# Tuning an antibody Fv against a HalOD1 protein

The target was a HalOD1 output domain-containing protein from Halorientalis, possibly a single domain of it: MNTIKERQRPVQPTDAVVRAVASVRDVDPVDLNRPLFMAVDPDALDRLFESRADGLSVTFRYHGHDVEVRSDLTVVVDGTAVEPER

The starting binder was an antibody Fv: VH: QVQLVQSGAEVKKPGASVKVSCKASGYTFTDYMINWVRQATGQGLEWMGGMYAADGYAGYAQKFQGRVTMTTNTAISTAYMELSSLRSEDTAVYYCVRSNWRYRGYGWSGWLDPWGQGTLVTVSS VL: QSVLTQPPSASGTPGQRVTISCSGSSSKIFVFGVSWYQQLPGTAPKLLIYSNNKRPSGVPDRFSGSKSGTSASLAIGGLQSEDEADYYCAAYDGARRGRAVFGGGTRLTVL

Here is the predicted structure of the unmutated complex.
């Protein structure tokens, strides 16, 4: 009997960035109104994190903020790590 | 209530420059990109470029690269488009227009609203 | 040269349904949706449809939009004389710089 592994879909770095910046701005992500692709290539960002191990960090400006994406998909906005609101 | 109000019509000679203003009201100016679109008489709409005020980002259509400069004055919520080395084929109505974007999961949707009333620029000798 | 192709003209009589097509050279041109604009003579363009098929407040429900593959369509039902205008489709192509692209426009005549 074959064991079927339930596939966990990881949060993509691009979605993590949009949600973190929306949280800092206290808006729903649907209302953020500046697309991430105007700051960084979202496909390249997602691909970069697919096969990288510890120590990867990417920084860029987005929607007036300084954004850092770390290898564990922690997003730092203006120097502060962002956690989801309740 | 969201409005874009443009400066008045201009008449210019070939070789001159023109600077058109676009004053925004009814929203947070720095949160949105302002685009410039022109329309020659009897012609279609032609995107020239756009500017995002929050970080000074500007992107220009290749056709206008080197002749157009887009700037903002955030203190008065005003965008500017300057077109240099004018020729008769630059005679057109110039519109400013705000970009709108909506995040839909992993994708984005974009459209243009509102439009300014337009500024006629006539280039003649 | 437009990367979005529209018929240069369309016509109908009052009460009819008219469709205006917008064809892209690549399906990537519609990744960020399609919007439609009405331009009455002597006026600025006005948003008619956004996100393929959404109407802003104040636009009658006889205006509708759709998208399939590399094609988009604006439909105007119950045609009225005040619908005589130029109609433009627009999209943002896949470029990082927020570049908007317009169709060549369709002149609608109400007979």
């Amino acid at each position: 009997m074959n064991t079927i592994k339930e596939r966990q879909r990881p949060v993509q770095p691009t979605d993590a960035v949009v949600r973190a910046v929306a949280s800092v701005r206290d808006v729903d992500p649907v209302d953020l109104n500046r697309p991430l692709f105007m700051a960084v290539d979202p496909d390249a960002l997602d691909r970069l994190f697919e096969s990288r191990a510890d120590g990867l960090s990417v920084t860029f400006r987005y929607h007036g903020h300084d954004v850092e994406v770390r290898s564990d998909l922690t997003v730092v906005v203006d120097g502060t790590a962002v956690e989801p609101e309740r | 209530q969201v409005q874009l109000v443009q400066s008045g019509a201009e008449v210019k000679k070939p070789g001159a420059s023109v600077k058109v203003s676009c004053k925004a009201s009814g929203y947070t100016f720095t949160d949105y990109m302002i685009n410039w679109v022109r329309q020659a008489t009897g012609q279609g709409l032609e995107w020239m470029g756009g500017m995002y005020a929050a970080d000074g980002y500007a992107g220009y259509a290749q056709k206008f690269q080197g002749r157009v400069t887009m700037t903002t004055n955030t203190a008065i919520s005003t965008a500017y488009m300057e077109l240099s080395s004018l020729r008769s084929e630059d005679t057109a109505v110039y519109y400013c227009v705000r970009s709108n974007w909506r995040y839909r999961g992993y994708g984005w949707s974009g459209w243009l609203d509102p439009w300014g009333q337009g500024t006629l620029v006539t280039v003649s000798s | 040269q437009s990367v979005l192709t529209q018929p240069p003209s369309a016509s109908g009589t009052p009460g009819q349904r008219v469709t205006i097509s917008c064809s892209g050279s690549s399906s990537k041109i519609f990744v960020f949706g399609v919007s439609w604009y009405q331009q009455l003579p002597g006026t600025a363009p006005k948003l008619l449809i956004y996100s393929n098929n959404k109407r802003p407040s104040g636009v009658p429900d006889r205006f509708s939009g759709s998208k399939s593959g590399t094609s988009a369509s604006l439909a105007i039902g119950g045609l009225q004389s005040e619908d005589e205008a130029d109609y433009y489709c627009a999209a943002y192509d896949g470029a990082r710089r927020g570049r908007a692209v317009f169709g060549g426009g369709t002149r609608l005549t109400v007979l």

Numbering is sequential along each chain and follows no antibody scheme. All contacts and outcomes below were computed from predicted structures of the interface, not measured.

The site combined a nonpolar patch (target V18, P29, V30, L32, P35, F37 and M38) with polar and charged residues, including target D15, R25, N33, R34 and H63. CDR-H3 covered much of the patch with heavy-chain W101, Y103 and W108, helped by light-chain F32. Heavy-chain D31 and D55 formed salt bridges with target R25 and R34, respectively.

## Mutant 1

Heavy-chain Y52->M + light-chain R96->L + light-chain G98->T was strongly disfavored by the calculation relative to the start. In CDR-H2, Y52 had rested against target R34 and H63, hydrogen-bonding to the latter through a hydroxyl that methionine lacks. In CDR-L3, R96 had no stable contact and G98 only grazed target F37 and M38. The mutant gave no reliable pose, leaving the cause open.

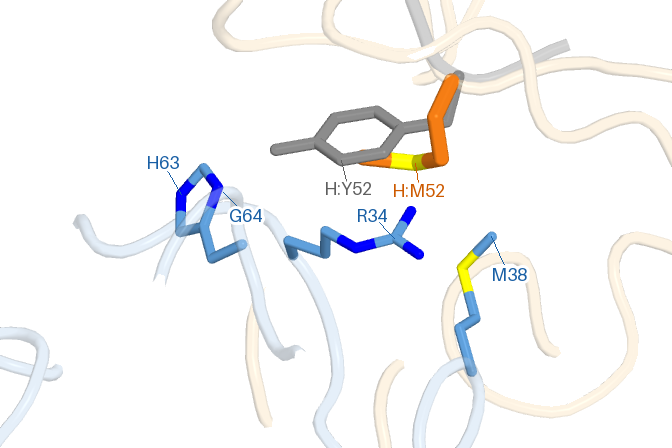
Heavy-chain Y52->M is overlaid on the earlier pose, with the old side chain gray, the new one orange, and target R34, M38, H63 and G64 blue. The close-ups each come from a single predicted structure, whose polar contacts are dashed; some don't hold up in repeat predictions, and the text doesn't count them.

## Mutant 2

Heavy-chain D31->G + D55->S + R102->M was predicted to bind far worse. It removed the carboxylates paired with target R25 and R34 and replaced the CDR-H3 arginine touching target V30. Lost charge pairing was a plausible cause, though the new arrangement was uncertain.

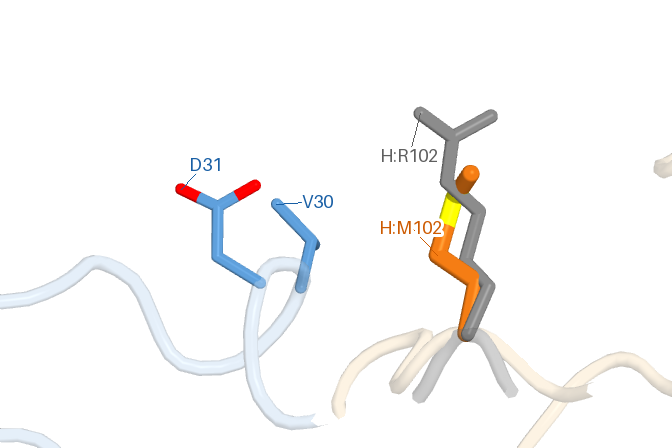
Heavy-chain R102->M is shown beside target V30 and D31.

## Mutant 3

For heavy-chain R102->N + heavy-chain W108->Y + light-chain G98->L, the predicted effect was strongly negative. W108 had spanned target V18, L32, R34, P35 and F37, a surface that tyrosine might cover less fully. With no dependable pose, shortening residue 102 or enlarging residue 98 could equally have mattered.

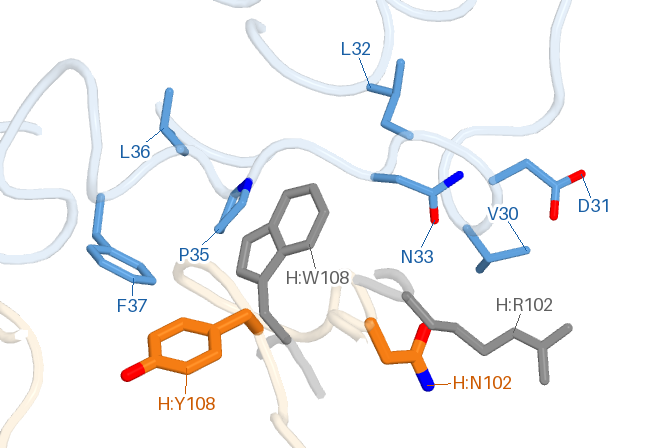
Heavy-chain W108->Y and R102->N appear with target V30, L32, P35 and F37.

## Mutant 4

The calculation strongly disfavored heavy-chain R102->G + Y106->H. R102 had lain against target V30, while Y106 had no persistent partner. Glycine may have sacrificed that packing and loosened CDR-H3, but the complex could not be modelled confidently.

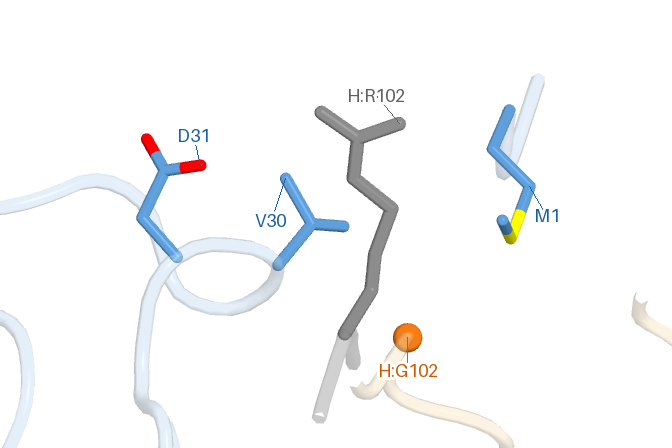
Heavy-chain R102->G is shown near target M1, V30 and D31.

## Mutant 5

Heavy-chain Y32->W alone was predicted to bind far worse. This CDR-H1 tyrosine had both touched and hydrogen-bonded to target N33. No trustworthy pose emerged, but the bulkier indole, lacking the hydroxyl, probably fitted that spot poorly.

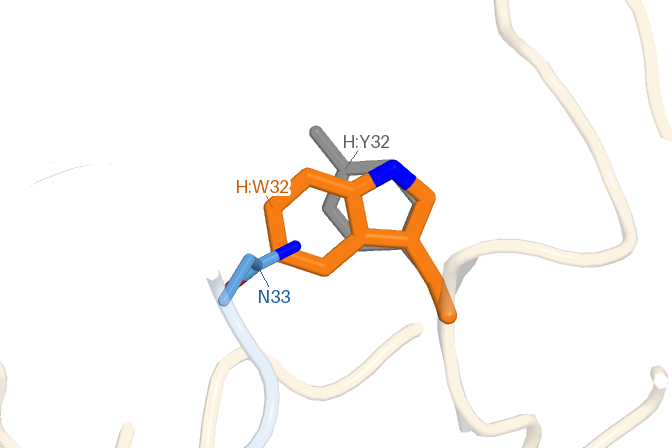
Heavy-chain Y32->W is laid onto the earlier pose beside target N33.

## Mutant 6

Heavy-chain Y32->H + light-chain R96->W had an essentially neutral predicted effect and was not kept. Histidine stayed against target N33 without the hydrogen bond, W96 found no lasting contact, and heavy-chain W108 lost its contact with target L32. This suggested that the hydrogen bond was dispensable, at least in this combination.

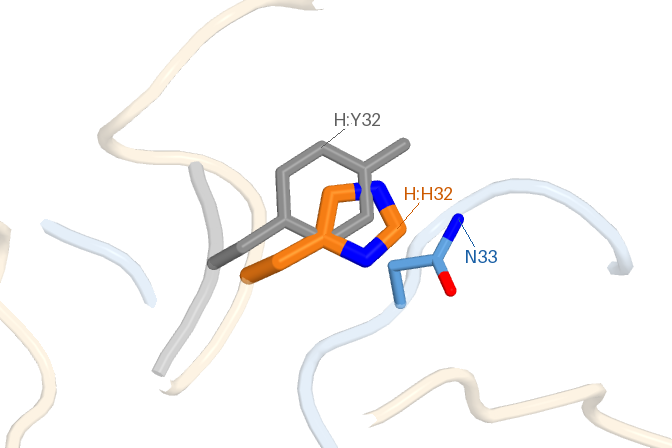
Heavy-chain Y32->H is shown with target N33.

## Mutant 7

Heavy-chain W101->L + light-chain R96->Y was heavily disfavored by the calculation. W101 had covered target N33, P35 and F37, with a backbone hydrogen bond to N33. Leucine offers much less flat surface, a likely cost, although the pose was unresolved and the light-chain change may have contributed.

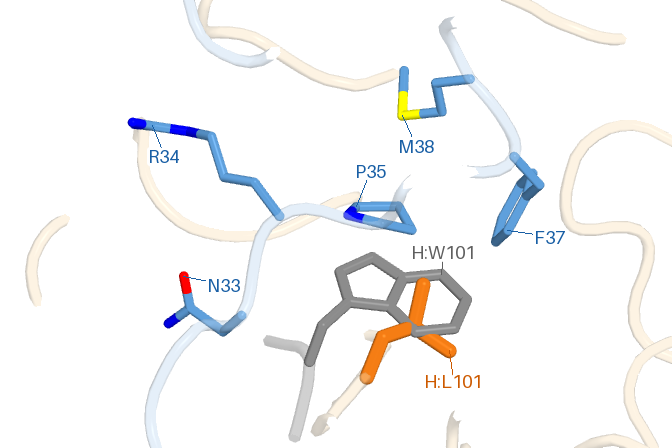
Heavy-chain W101->L appears with target N33, R34, P35, F37 and M38.

## Mutant 8

The predicted effect of heavy-chain Y32->L + Y106->W was negative. Leucine removed the ring and hydroxyl that had met target N33, while residue 106 had held no stable contact. A modestly sized ring may suit position 32, but paired changes and an uncertain pose kept that inference tentative.

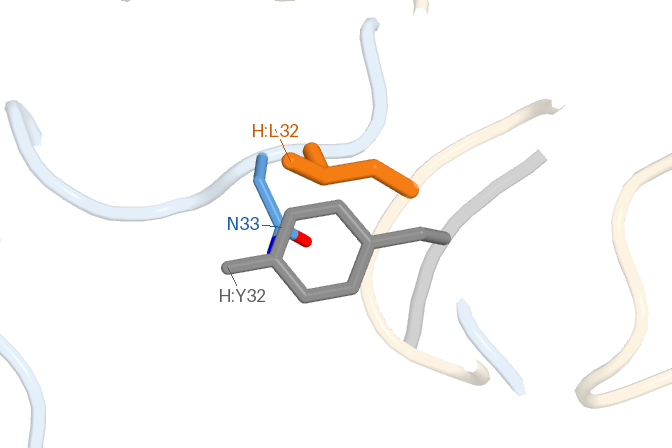
Heavy-chain Y32->L is shown beside target N33.

## Mutant 9

Light-chain R96->L by itself was predicted to bind worse. The arginine had no consistent target partner and the mutant could not be placed reliably, so the contacts did not explain the loss.

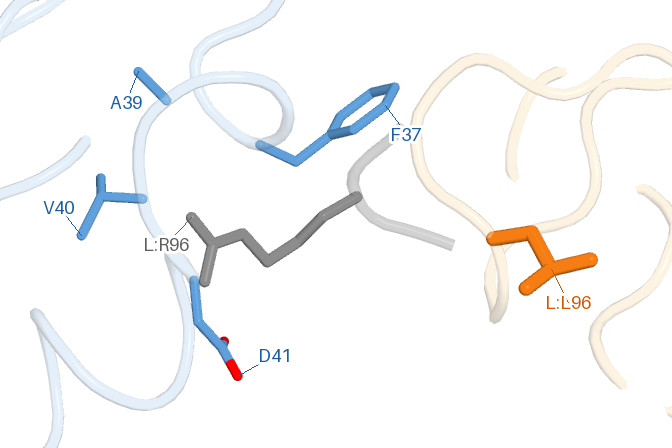
Light-chain R96->L is overlaid on the earlier pose near target F37, A39, V40 and D41.

## Mutant 10

Heavy-chain S99->A left predicted binding about the same. This CDR-H3 serine had only brushed target N33 and alanine made no stable contact, so the hydroxyl apparently added little. The start remained the best design so far.

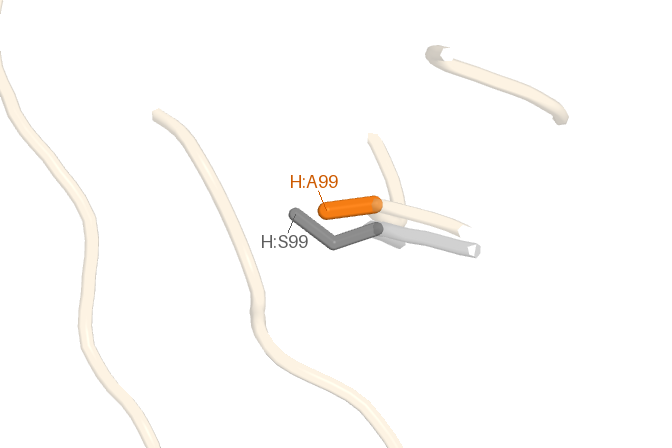
Heavy-chain S99->A is shown with no target residue close enough to draw.

## Mutant 11

Heavy-chain M33->E + heavy-chain Y106->G + light-chain P56->A was favored by the calculation and became the best design so far. In CDR-H1, residue 33 traded packing against target M38 for a salt bridge with target R34. Residues 106 and 56, the latter in CDR-L2, had no persistent contact before or after. Elsewhere, heavy-chain D55 gained contact with target R61, and heavy-chain W101 lost its backbone hydrogen bond to target N33. The new charge pair may have helped, but no change was isolated.

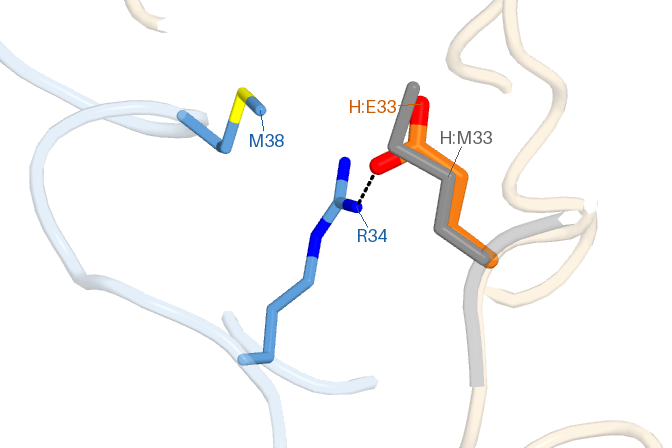
Heavy-chain M33->E appears with target R34 and M38.

## Mutant 12

Compared with mutant 11, heavy-chain Y52->W + Y103->I was predicted to bind far worse. Y52 had hydrogen-bonded to target H63, and Y103 to target D15 while lying against target V18 and P29. Losing both hydroxyls and altering both shapes plausibly spoiled the fit, though no reliable pose showed how.

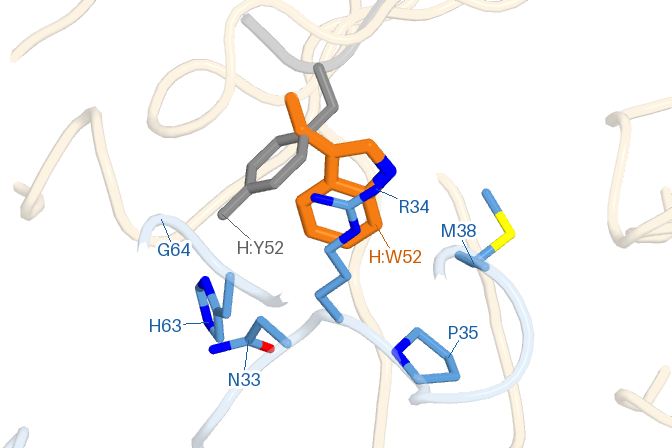
Heavy-chain Y52->W is shown among target N33, R34, M38 and H63.

## Mutant 13

Heavy-chain A54->E + R102->K had a positive predicted effect on mutant 11, making this the best design so far. In CDR-H2, A54 had made a backbone hydrogen bond to target R61. Glutamate instead formed salt bridges with target R25 and R34, and both touched and hydrogen-bonded to target H63. R102 had by now only skimmed target V30 and L32, whereas lysine settled against V30 and paired with target D31.

Heavy-chain R104 also reached target V30, while heavy-chain E33 lost its bridge to target R34 and heavy-chain Y52 let go of target H63. Both changes matched opposite charges, so either could have supplied the gain.

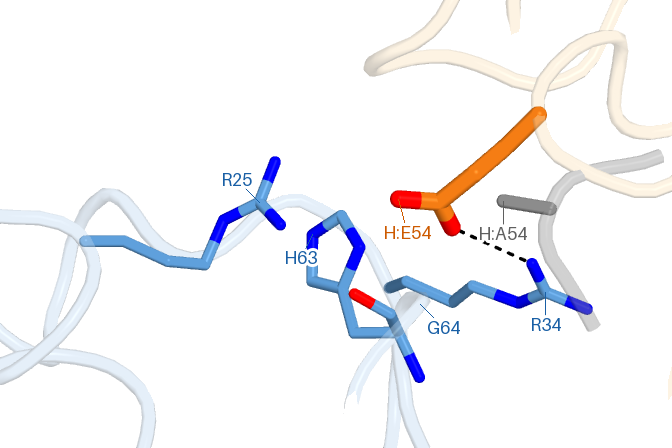
Heavy-chain A54->E appears with target R25, R34, H63 and G64.

## Mutant 14

The calculation strongly disfavored heavy-chain D55->R + Y57->W + Y103->L relative to mutant 13. Reversing the charge at 55 broke the salt bridge to target R34, and residue 57 lost its faint contact with that arginine. L103 touched target V30 in place of D15, V18 and P29. Heavy-chain E54 also lost its bridge to target R25 and hydrogen bond to target H63, and heavy-chain W101 left target N33. Charge repulsion and the missing tyrosine were both plausible causes.

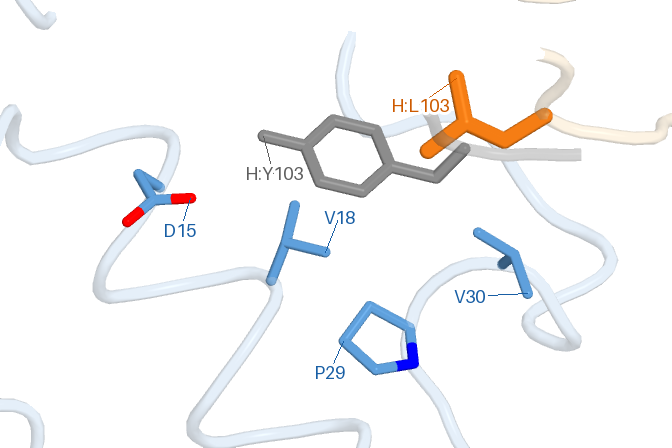
Heavy-chain Y103->L is shown with target D15, V18, P29 and V30.

## Mutant 15

Heavy-chain Y32->N + W101->Y + K102->Q was predicted to bind worse than mutant 13. N32 scarcely reached target N33, losing the hydrogen bond. Y101 kept target N33, P35 and M38 but lost F37, and neutral Q102 kept target V30 but lost the bridge to target D31. Heavy-chain D31 also lost its bridge to target R25, and heavy-chain E54 its packing with target H63. These losses probably added up.

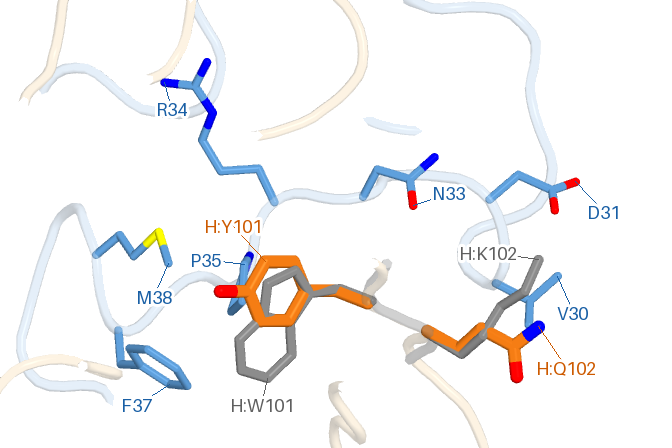
Heavy-chain W101->Y and K102->Q appear with target V30, D31, N33, P35, F37 and M38.

## Mutant 16

Heavy-chain E33->M, a reversion, was favored by the calculation over mutant 13 and was kept. The glutamate no longer had a stable partner. Methionine lightly touched target M38, and heavy-chain Y52 gained a hydrogen bond to the backbone of target N33. With heavy-chain E54 and D55 already engaging target R34, removing an unpaired charge may have been the benefit.

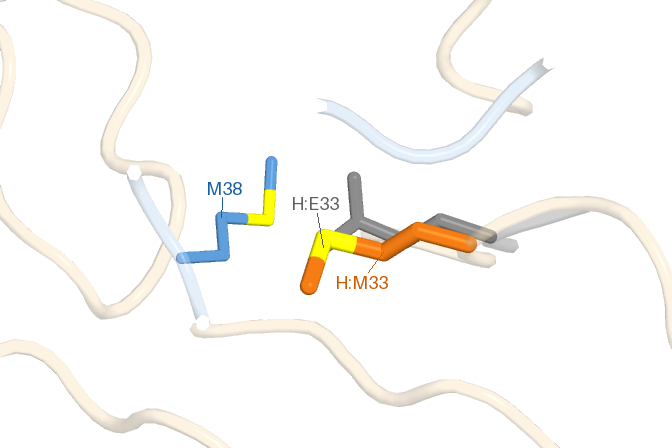
Heavy-chain E33->M is shown beside target M38.

## The final design and what the target wants

Mutant 16 was the best overall and was predicted to bind far better than the start. It carried heavy-chain A54->E + R102->K + Y106->G and light-chain P56->A, and its interface was modelled with confidence.

Final sequence: VH: QVQLVQSGAEVKKPGASVKVSCKASGYTFTDYMINWVRQATGQGLEWMGGMYAEDGYAGYAQKFQGRVTMTTNTAISTAYMELSSLRSEDTAVYYCVRSNWKYRGGGWSGWLDPWGQGTLVTVSS VL: QSVLTQPPSASGTPGQRVTISCSGSSSKIFVFGVSWYQQLPGTAPKLLIYSNNKRASGVPDRFSGSKSGTSASLAIGGLQSEDEADYYCAAYDGARRGRAVFGGGTRLTVL

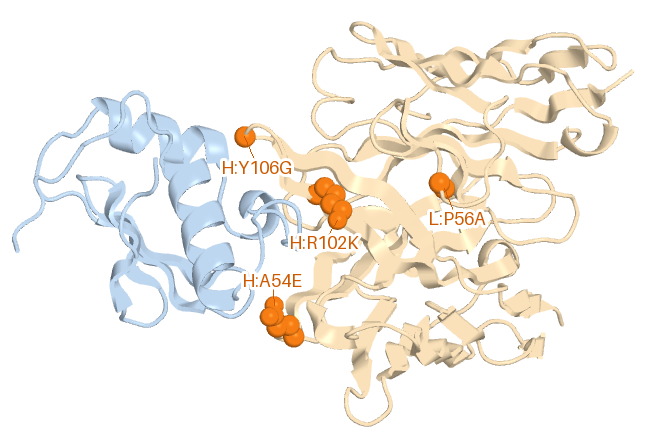
The whole final complex shows the target in pale blue, the binder in pale orange, and side chains differing from the start as orange spheres.

The predictions favored matched charges: acidic side chains at heavy-chain 31, 54 and 55 facing target R25 and R34, and lysine at heavy-chain 102 beside target V30 and D31. Once heavy-chain E54 was present, they preferred methionine to another acid at heavy-chain 33.

They also favored keeping the aromatics, mostly on evidence from combined changes. Heavy-chain W101 and W108 covered the patch around target P35, heavy-chain Y103 combined packing with a hydrogen bond to target D15, and heavy-chain Y32 and Y52 held target N33. Light-chain F32, never varied, stayed against target F37.

The calculations argued against tryptophan at heavy-chain 32 and leucine at light-chain 96, where arginine ultimately hydrogen-bonded to the backbone of target A39. More tentatively, they argued against shrinking the CDR-H3 aromatics that met the target, or removing or reversing the charges paired with it.